Researcher: The binder covers a mostly helical surface of a DUF309 domain-containing protein from a Planctomycetales bacterium. The patch is rich in lysine and arginine, with some acidic residues and an adjoining loop.

The target sequence is MMSNIPVLLPATQMPPYSYVPGKFPHPIRDPKGHSFGTAAEKVMYLDPDKWDYCDTYLRGIDLFNHGYYWESHESWEAVWNAAGREGTVADFIKGLIKLAAASVKAREGSAIGVARHATRGDKLFGKVQAETPNLMGLSLVELREFAQHLASNAEQVVNTSDAPVARLHDYVLVPAKTNATKTV

The starting minibinder, 69 residues long, is MTPDEHFRAWANDPDLLRDPEFRRVVEAIDDNDYRAAARTPRGRRLADILREMSTSQQSQLAELVDDAQ

Predicted starting complex, target first:
């Protein structure tokens, strides 16, 4: 289902399923997992001003937008490590990770888990918003509105379908370079 | 001990999961707030270990301390 969702990395294939604990093989540890035997992706350097050249960051967005929440979480973990785990950029990436974690909880059937992770994501985005209205192509106002929507609608977002992928959200992450003041 | 070994030990320690200071520090680190976690000497030692864990391990400990209440 690709009609209105942008694909930032069109050459990259999506996994055959999104991991939900208890429903599918663990992607890495299980011999039947979709990424068994592969090394974890490592980001050696992150320049937040050149976020559009960070394939791992963009892959996390594509995965999230298409319902691969656990895999999005894992891609953004590598970016979080490259950001140094502290500071405004690290807070921003961890906020995105919290949205992915909330979404995995929805697939597990835990409305409490959805609300908790979404609330903590909103708190991280609030710390970022105090420093900047936009970061790495995304609007903090929009991210906070989405996080708050998840927290307030946790029971409605729960989806325990056995489908290999279930896209949960109408909101789509669409990073943009042209929302900021340009220097030519 | 490595961060993974600490995670396994802590995740399987019911008395620790109910410890109010441990819970406070786990929650602060899950919020990426090292300063809040490190306000006591014990909190700092715990935070130094927790910050080396993955975000998945941090959030799992946060869930476990919540569930232990």
């Amino acid at each position: 289902m690709m009609s209105n969702i942008p694909v930032l990395l069109p050459a990259t294939q999506m996994p055959p399923y999104s991991y939900v604990p208890g429903k599918f093989p663990h992607p890495i540890r299980d011999p039947k997992g979709h990424s068994f035997g592969t090394a974890a992706e490592k980001v050696m350097y992150l320049d937040p001003d050149k976020w559009d050249y960070c394939d791992t960051y963009l892959r996390g967005i594509d995965l999230f937008n298409h319902g691969y929440y656990w895999e999005s979480h894992e891609s953004w973990e590598a970016v979080w490590n490259a950001a140094g785990r502290e500071g405004t950029v690290a807070d921003f990436i961890k906020g995105l990770i919290k949205l992915a974690a909330a979404s995995v909880k929805a697939r597990e059937g835990s409305a409490i888990g959805v609300a908790r992770h979404a609330t903590r994501g909103d708190k991280l985005f609030g710390k970022v918003q105090a420093e900047t209205p936009n970061l790495m192509g995304l609007s903090l106002v929009e991210l906070r509105e989405f996080a708050q929507h998840l927290a307030s609608n946790a029971e409605q977002v729960v989806n325990t379908s056995d489908a290999p992928v279930a896209r949960l959200h109408d909101y789509v992450l669409v990073p943009a370079k042209t929302n900021a003041t340009k220097t030519v | 001990m490595t961060p993974d070994e600490h995670f396994r030990a802590w995740a399987n320690d019911p008395d620790l999961l109910r410890d109010p200071e441990f819970r406070r520090v786990v929650e602060a680190i899950d919020d990426n707030d090292y300063r809040a976690a490190a306000r006591t000497p014990r909190g700092r030692r715990l935070a130094d270990i927790l910050r080396e864990m993955s975000t998945s391990q941090q959030s799992q400990l946060a869930e476990l301390v919540d569930d232990a209440q």

Modeller: Every structure and outcome here is computed rather than measured. Each round is compared with the parent sequence, the best design up to that point.

Researcher: Is predicted binding preserved, improved or reduced following Ser56Asp in the binder?

Modeller: Improved, so Asp56 is carried forward. This position in helix 6 only grazes the target: serine brushes His73 and Glu77, and aspartate just His73. A carboxylate may suit a neighbouring histidine, but such faint contacts don't explain the gain.

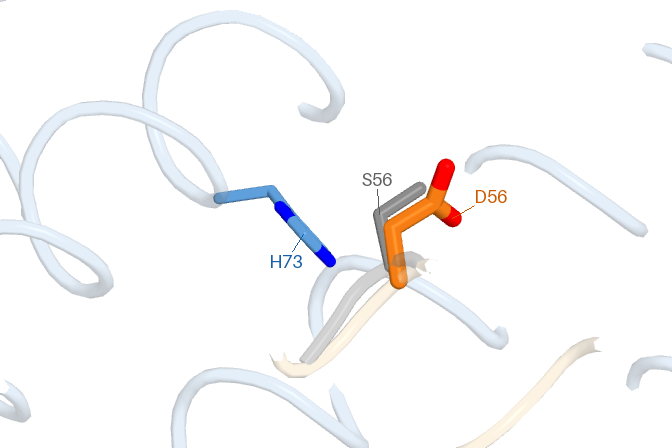
Ser56Asp beside target His73, with the old side chain gray, the new one orange and target residues blue. The close-ups each come from a single predicted structure, whose polar contacts are dashed; some don't hold up in repeat predictions, and the text doesn't count them.

Researcher: Could Ser59Asp, in the same helix, weaken the interaction?

Modeller: Yes, it is predicted to, and Ser59 stays. Serine scarcely reaches target Lys98 and His117, whereas aspartate forms a salt bridge with Lys98, hydrogen-bonds to His73 and rests against His117. However, binder Asp30, Asn32 and Thr55 each lose a contact with target Lys94, which may outweigh those additions.

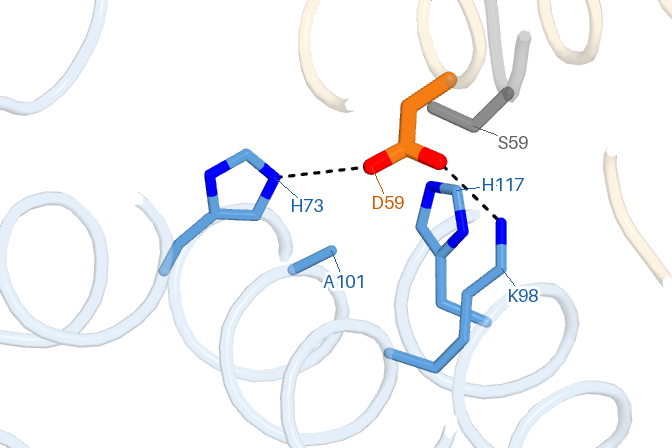
Ser59Asp with target His73, Lys98, Ala101 and His117.

Researcher: True or false: Tyr34Asn with Ser54Arg changes binding very little.

Modeller: False; predicted binding deteriorates sharply, and both are dropped. In the parent, Tyr34 in helix 4 lies against target Glu86, and loop residue Ser54 skims target Glu77. The variant has no reliable placement on the target. Losing the ring or adding a bulky positive side chain could each be responsible.

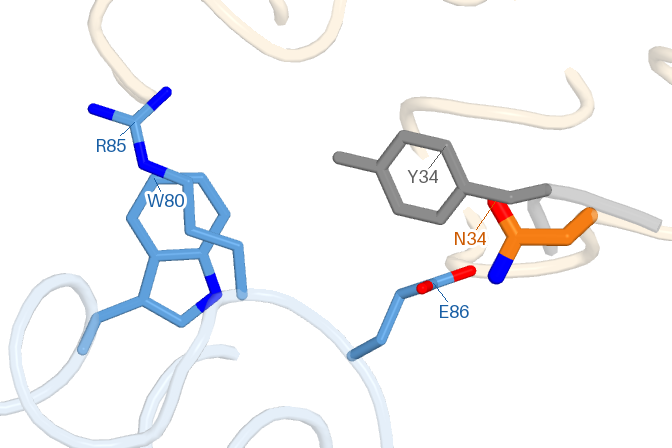
Tyr34Asn, overlaid on the earlier design's pose, with target Trp80, Arg85 and Glu86.

Researcher: Would Met53Phe be considered an affinity-maturing mutation?

Modeller: No, predicted affinity stays flat, so the parent sequence stands. This loop methionine lightly touches target Trp80 and Arg85. Phenylalanine hydrogen-bonds to Arg85, but through its backbone, so the ring has no evident role. Binder Asp66 also settles against target Arg116, without a clear benefit.

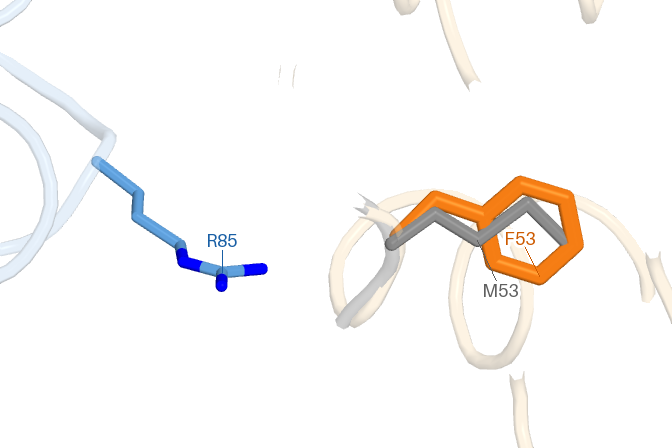
Met53Phe beside target Arg85.

Researcher: Does Asn32Lys preserve, improve or reduce binding?

Modeller: It greatly reduces predicted binding, and Asn32 is retained. From its loop, the asparagine hydrogen-bonds to the target's Arg85 backbone, Asp91 and Lys94. With lysine, no convincing complex emerges. A short amide both donates and accepts hydrogen bonds, while lysine's longer, positive side chain only donates and probably fits poorly.

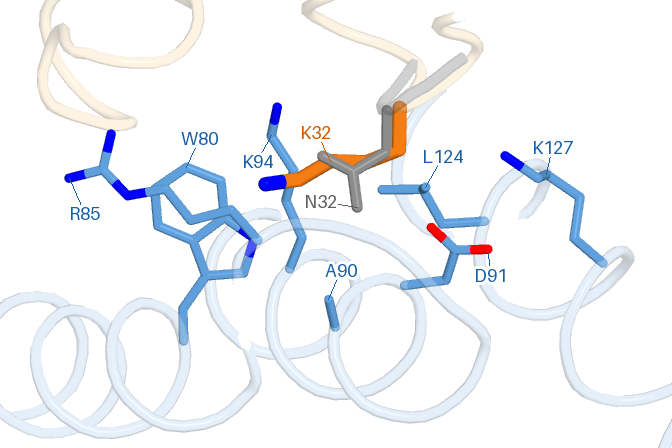
Asn32Lys, overlaid on the earlier design's pose, amid target residues including Arg85, Asp91 and Lys94.

Researcher: Could Met53Phe combined with Ala62Asp weaken the interaction?

Modeller: Unlikely; the pair is predicted to strengthen it, and both join the parent sequence. Phe53 again makes its backbone bond to target Arg85. In helix 6, Ala62 has no stable partner, but aspartate forms a salt bridge with target Arg120. Binder Asp30 no longer nestles against Arg120, nor Tyr34 against target Glu86. Since Met53Phe alone makes little difference, the new charge pair probably supplies the gain.

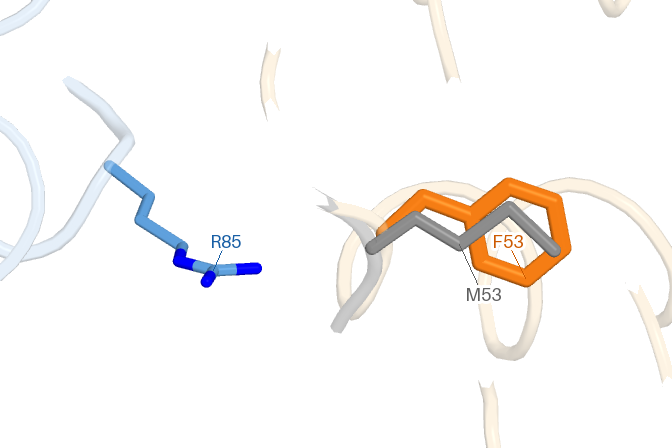
Met53Phe, one mutation of the pair, beside target Arg85.

Researcher: True or false: Gln58Leu leaves binding much as it is.

Modeller: False; modelled binding deteriorates, so Gln58 remains. This helix 6 glutamine hydrogen-bonds to target Lys94, which leucine's nonpolar side chain cannot do and only brushes. Binder Asp30 gains a salt bridge to Lys94, but Asn32 and Thr55 stop packing against it, and Asn32 loses its bond to the target's Arg85 backbone. The glutamine may help hold Lys94 in place for its other partners.

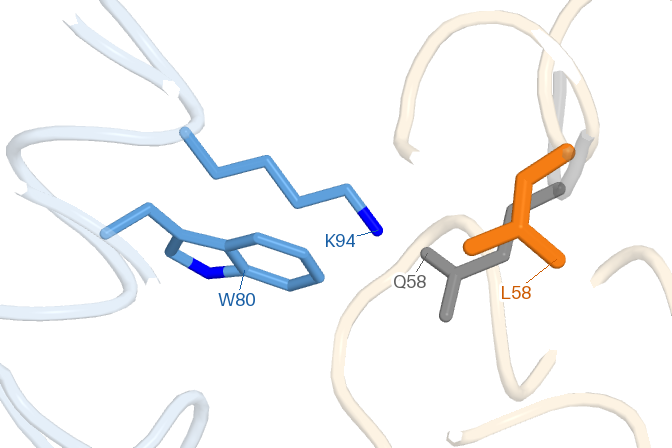
Gln58Leu with target Trp80 and Lys94.

Researcher: Would Glu27Arg count as affinity maturation?

Modeller: Yes, predicted affinity rises, and Arg27 is adopted. Glutamate, in helix 3, makes only glancing contact with target Arg120. Arginine lies against that residue and hydrogen-bonds to it through the binder's backbone. The like charges are close, but arginines can pack together, and nearby binder aspartates may soften the repulsion.

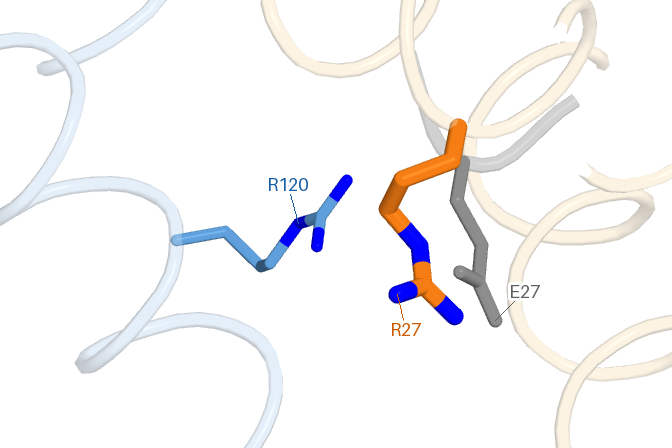
Glu27Arg beside target Arg120.

Researcher: Is binding preserved, improved or reduced following Thr55Lys with Glu63Tyr?

Modeller: Heavily reduced in the prediction, and neither is kept. Both sit in helix 6. Thr55 hydrogen-bonds to target Glu77 and fits against it, Trp80, Lys94 and Ile97. Glu63 pairs with target Lys105, leans on Arg116 and hydrogen-bonds to His117. The variant's position on the target is uncertain. Lysine could overfill the threonine's niche, though the two effects can't be separated.

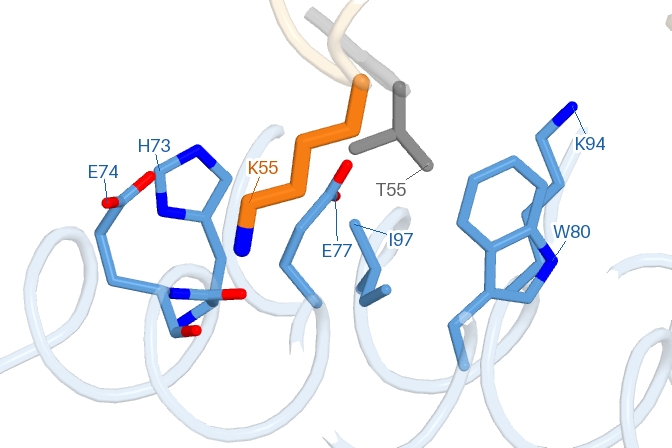
Thr55Lys, overlaid on the earlier design's pose, amid target residues including Glu77, Trp80, Lys94 and Ile97.

Researcher: Could Glu63Gln with Asp67Glu weaken the interaction?

Modeller: Unlikely; the prediction is stronger binding, and both are carried forward. Gln63 gives up the bonds to target Lys105 and His117 and just skims Arg116. Further along helix 6, Glu67 loses the salt bridge Asp67 makes with Arg116. Meanwhile, binder Asp62 gains a bridge to Arg116, Asp66 packs against it, and Arg27's positive charge comes near it. Arg116 may be better accommodated overall, but neither mutation can be credited alone.

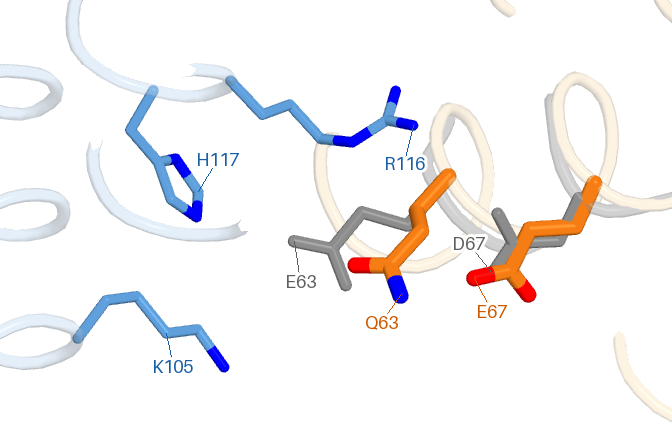
Glu63Gln and Asp67Glu with target Lys105, Arg116 and His117.

Researcher: True or false: Asn32Leu with Asp33Asn has little effect on binding.

Modeller: False; predicted binding falls steeply, and the parent sequence is unchanged. In this loop, Asn32 bonds to the target's Arg85 backbone and Asp91 and rests on Lys94, while Asp33 hardly reaches target Lys127. The variant has no dependable bound arrangement. Leucine's inability to make those hydrogen bonds is a plausible cause, although removing the neighbouring charge may contribute.

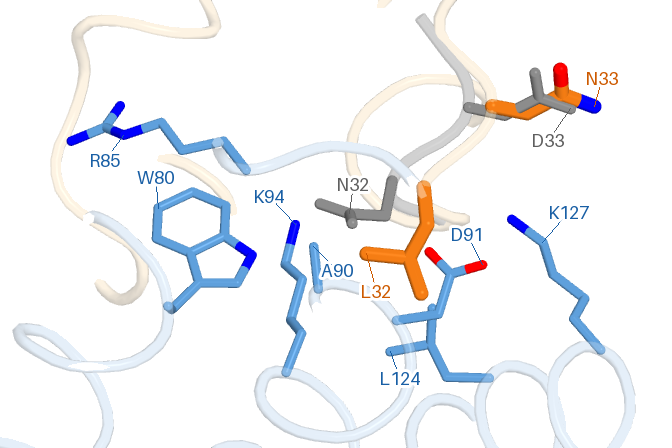
Asn32Leu and Asp33Asn, overlaid on the earlier design's pose, with target residues including Arg85, Asp91, Lys94 and Lys127.

Researcher: Would Ile29Ser mature affinity?

Modeller: No, it erodes predicted affinity, so Ile29 stays. Either residue hydrogen-bonds to target Lys94 through the backbone of helix 3. Elsewhere, binder Asn32 trades its Arg85 backbone bond and its packing on Lys94 for a hydrogen bond to Lys94, and binder Arg51 gains one to the target's Gly84 backbone. Isoleucine may support the binder's own fold, and so position the Asn32 loop.

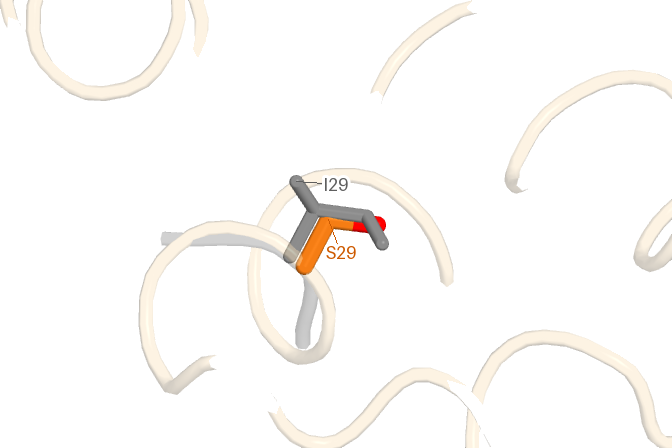
Ile29Ser, with no target residue close enough to be drawn.

Researcher: Do Arg27Tyr and Arg51Leu together preserve, improve or reduce binding?

Modeller: They reduce predicted binding substantially, and both arginines are retained. Arg27 lies along target Arg120. Arg51, in helix 5, forms a salt bridge with target Glu86 and a backbone hydrogen bond to Arg85. The variant cannot be placed with confidence. Leucine can't supply that salt bridge, but the tyrosine might be equally responsible.

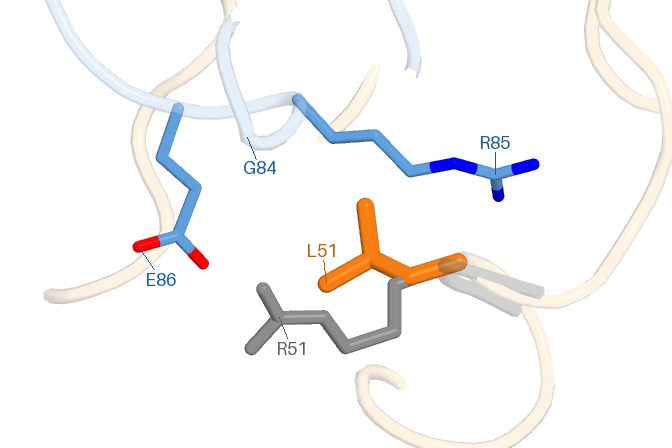
Arg51Leu, overlaid on the earlier design's pose, with target Gly84, Arg85 and Glu86.

Researcher: Could Asp30Tyr weaken the interaction?

Modeller: Yes, it is expected to weaken it greatly, and Asp30 is kept. From helix 3, aspartate forms salt bridges with target Lys98 and Arg120. Tyrosine keeps the backbone bond to target Lys94, hydrogen-bonds to Lys98 and His117, and lies against those two and Arg120. Binder Gln63 gains a bond to target Lys105, while Asp31 loses its backbone bond to target Lys127 and Tyr34 leaves target Glu86. Extra packing apparently cannot replace a negative charge among these basic residues.

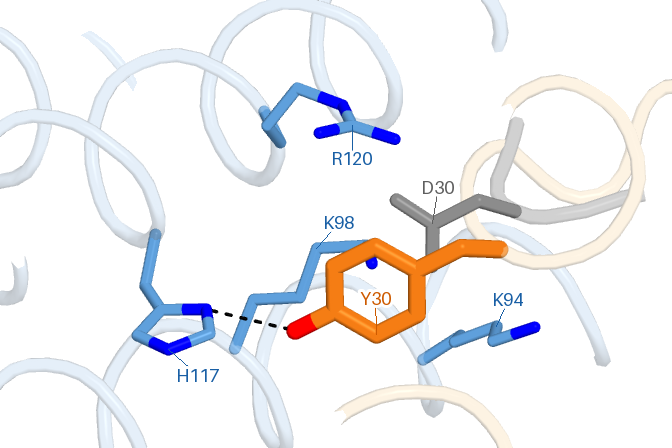
Asp30Tyr with target Lys94, Lys98, His117 and Arg120.

Researcher: True or false: Asn32His changes binding very little.

Modeller: False; predicted binding is far poorer, and the mutation is discarded. No trustworthy complex remains to show whether the loop's bonds to target Arg85 and Asp91 survive. Histidine can donate and accept hydrogen bonds, so polarity alone seems insufficient. Together with the lysine and leucine variants, this suggests a need for asparagine's particular size and geometry.

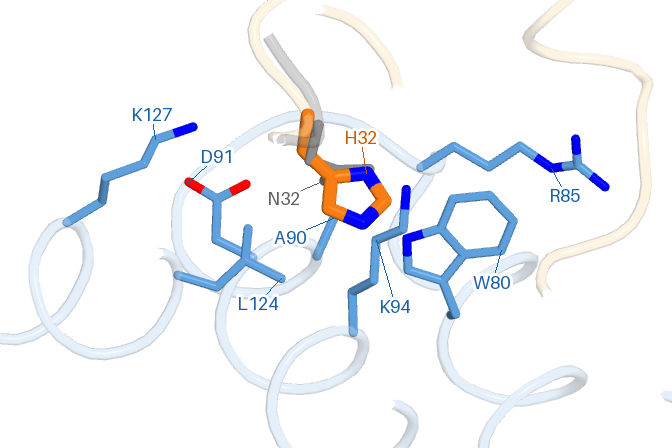
Asn32His, overlaid on the earlier design's pose, amid target residues including Arg85, Asp91 and Lys94.

Researcher: Which design comes out best overall?

Modeller: The one carrying Glu27Arg, Met53Phe, Ser56Asp, Ala62Asp, Glu63Gln and Asp67Glu. Its predicted binding is far better than the starting design's, and its interface is modelled with confidence.

Its sequence is MTPDEHFRAWANDPDLLRDPEFRRVVRAIDDNDYRAAARTPRGRRLADILREFSTDQQSQLDQLVDEAQ

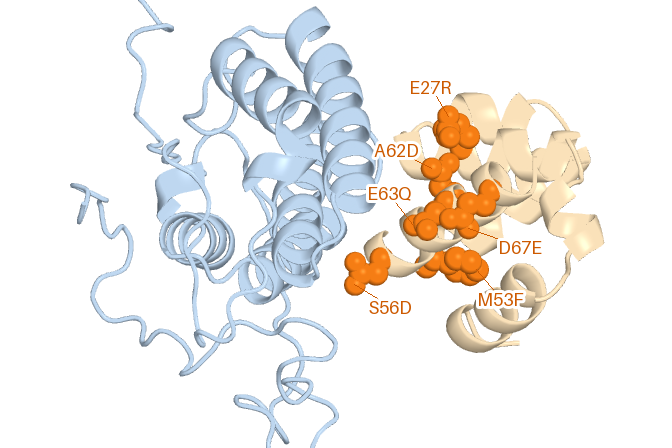
The final complex, with the target pale blue, the binder pale orange and side chains that differ from the start as orange spheres.

Researcher: What does this target want from a binder?

Modeller: The predictions favor well-placed acidic side chains facing its basic helices: binder Asp30 at target Lys98 and Arg120, Asp31 at Arg120 and Lys123, Asp62 at Arg116 and Arg120, and Asp66 at Arg116. They also favor Asp56, which hydrogen-bonds to target His73 in the final model, and Arg27 alongside target Arg120.

Around target Lys94, they favor compact or amide-bearing side chains at binder Asn32, Thr55 and Gln58, with hydrophobic Ile29 probably supporting the fold. At target Glu86, binder Arg51 supplies a positive charge and Tyr34 a ring. The evidence for Tyr34, Arg51 and Thr55 is weaker, since each changes only in a pair.

The predictions argue against replacing Asn32, exchanging Asp30's charge for aromatic bulk, making position 58 nonpolar or shrinking Ile29 to serine. Even a new salt bridge, as at position 59, can be a poor trade when the contacts around target Lys94 suffer.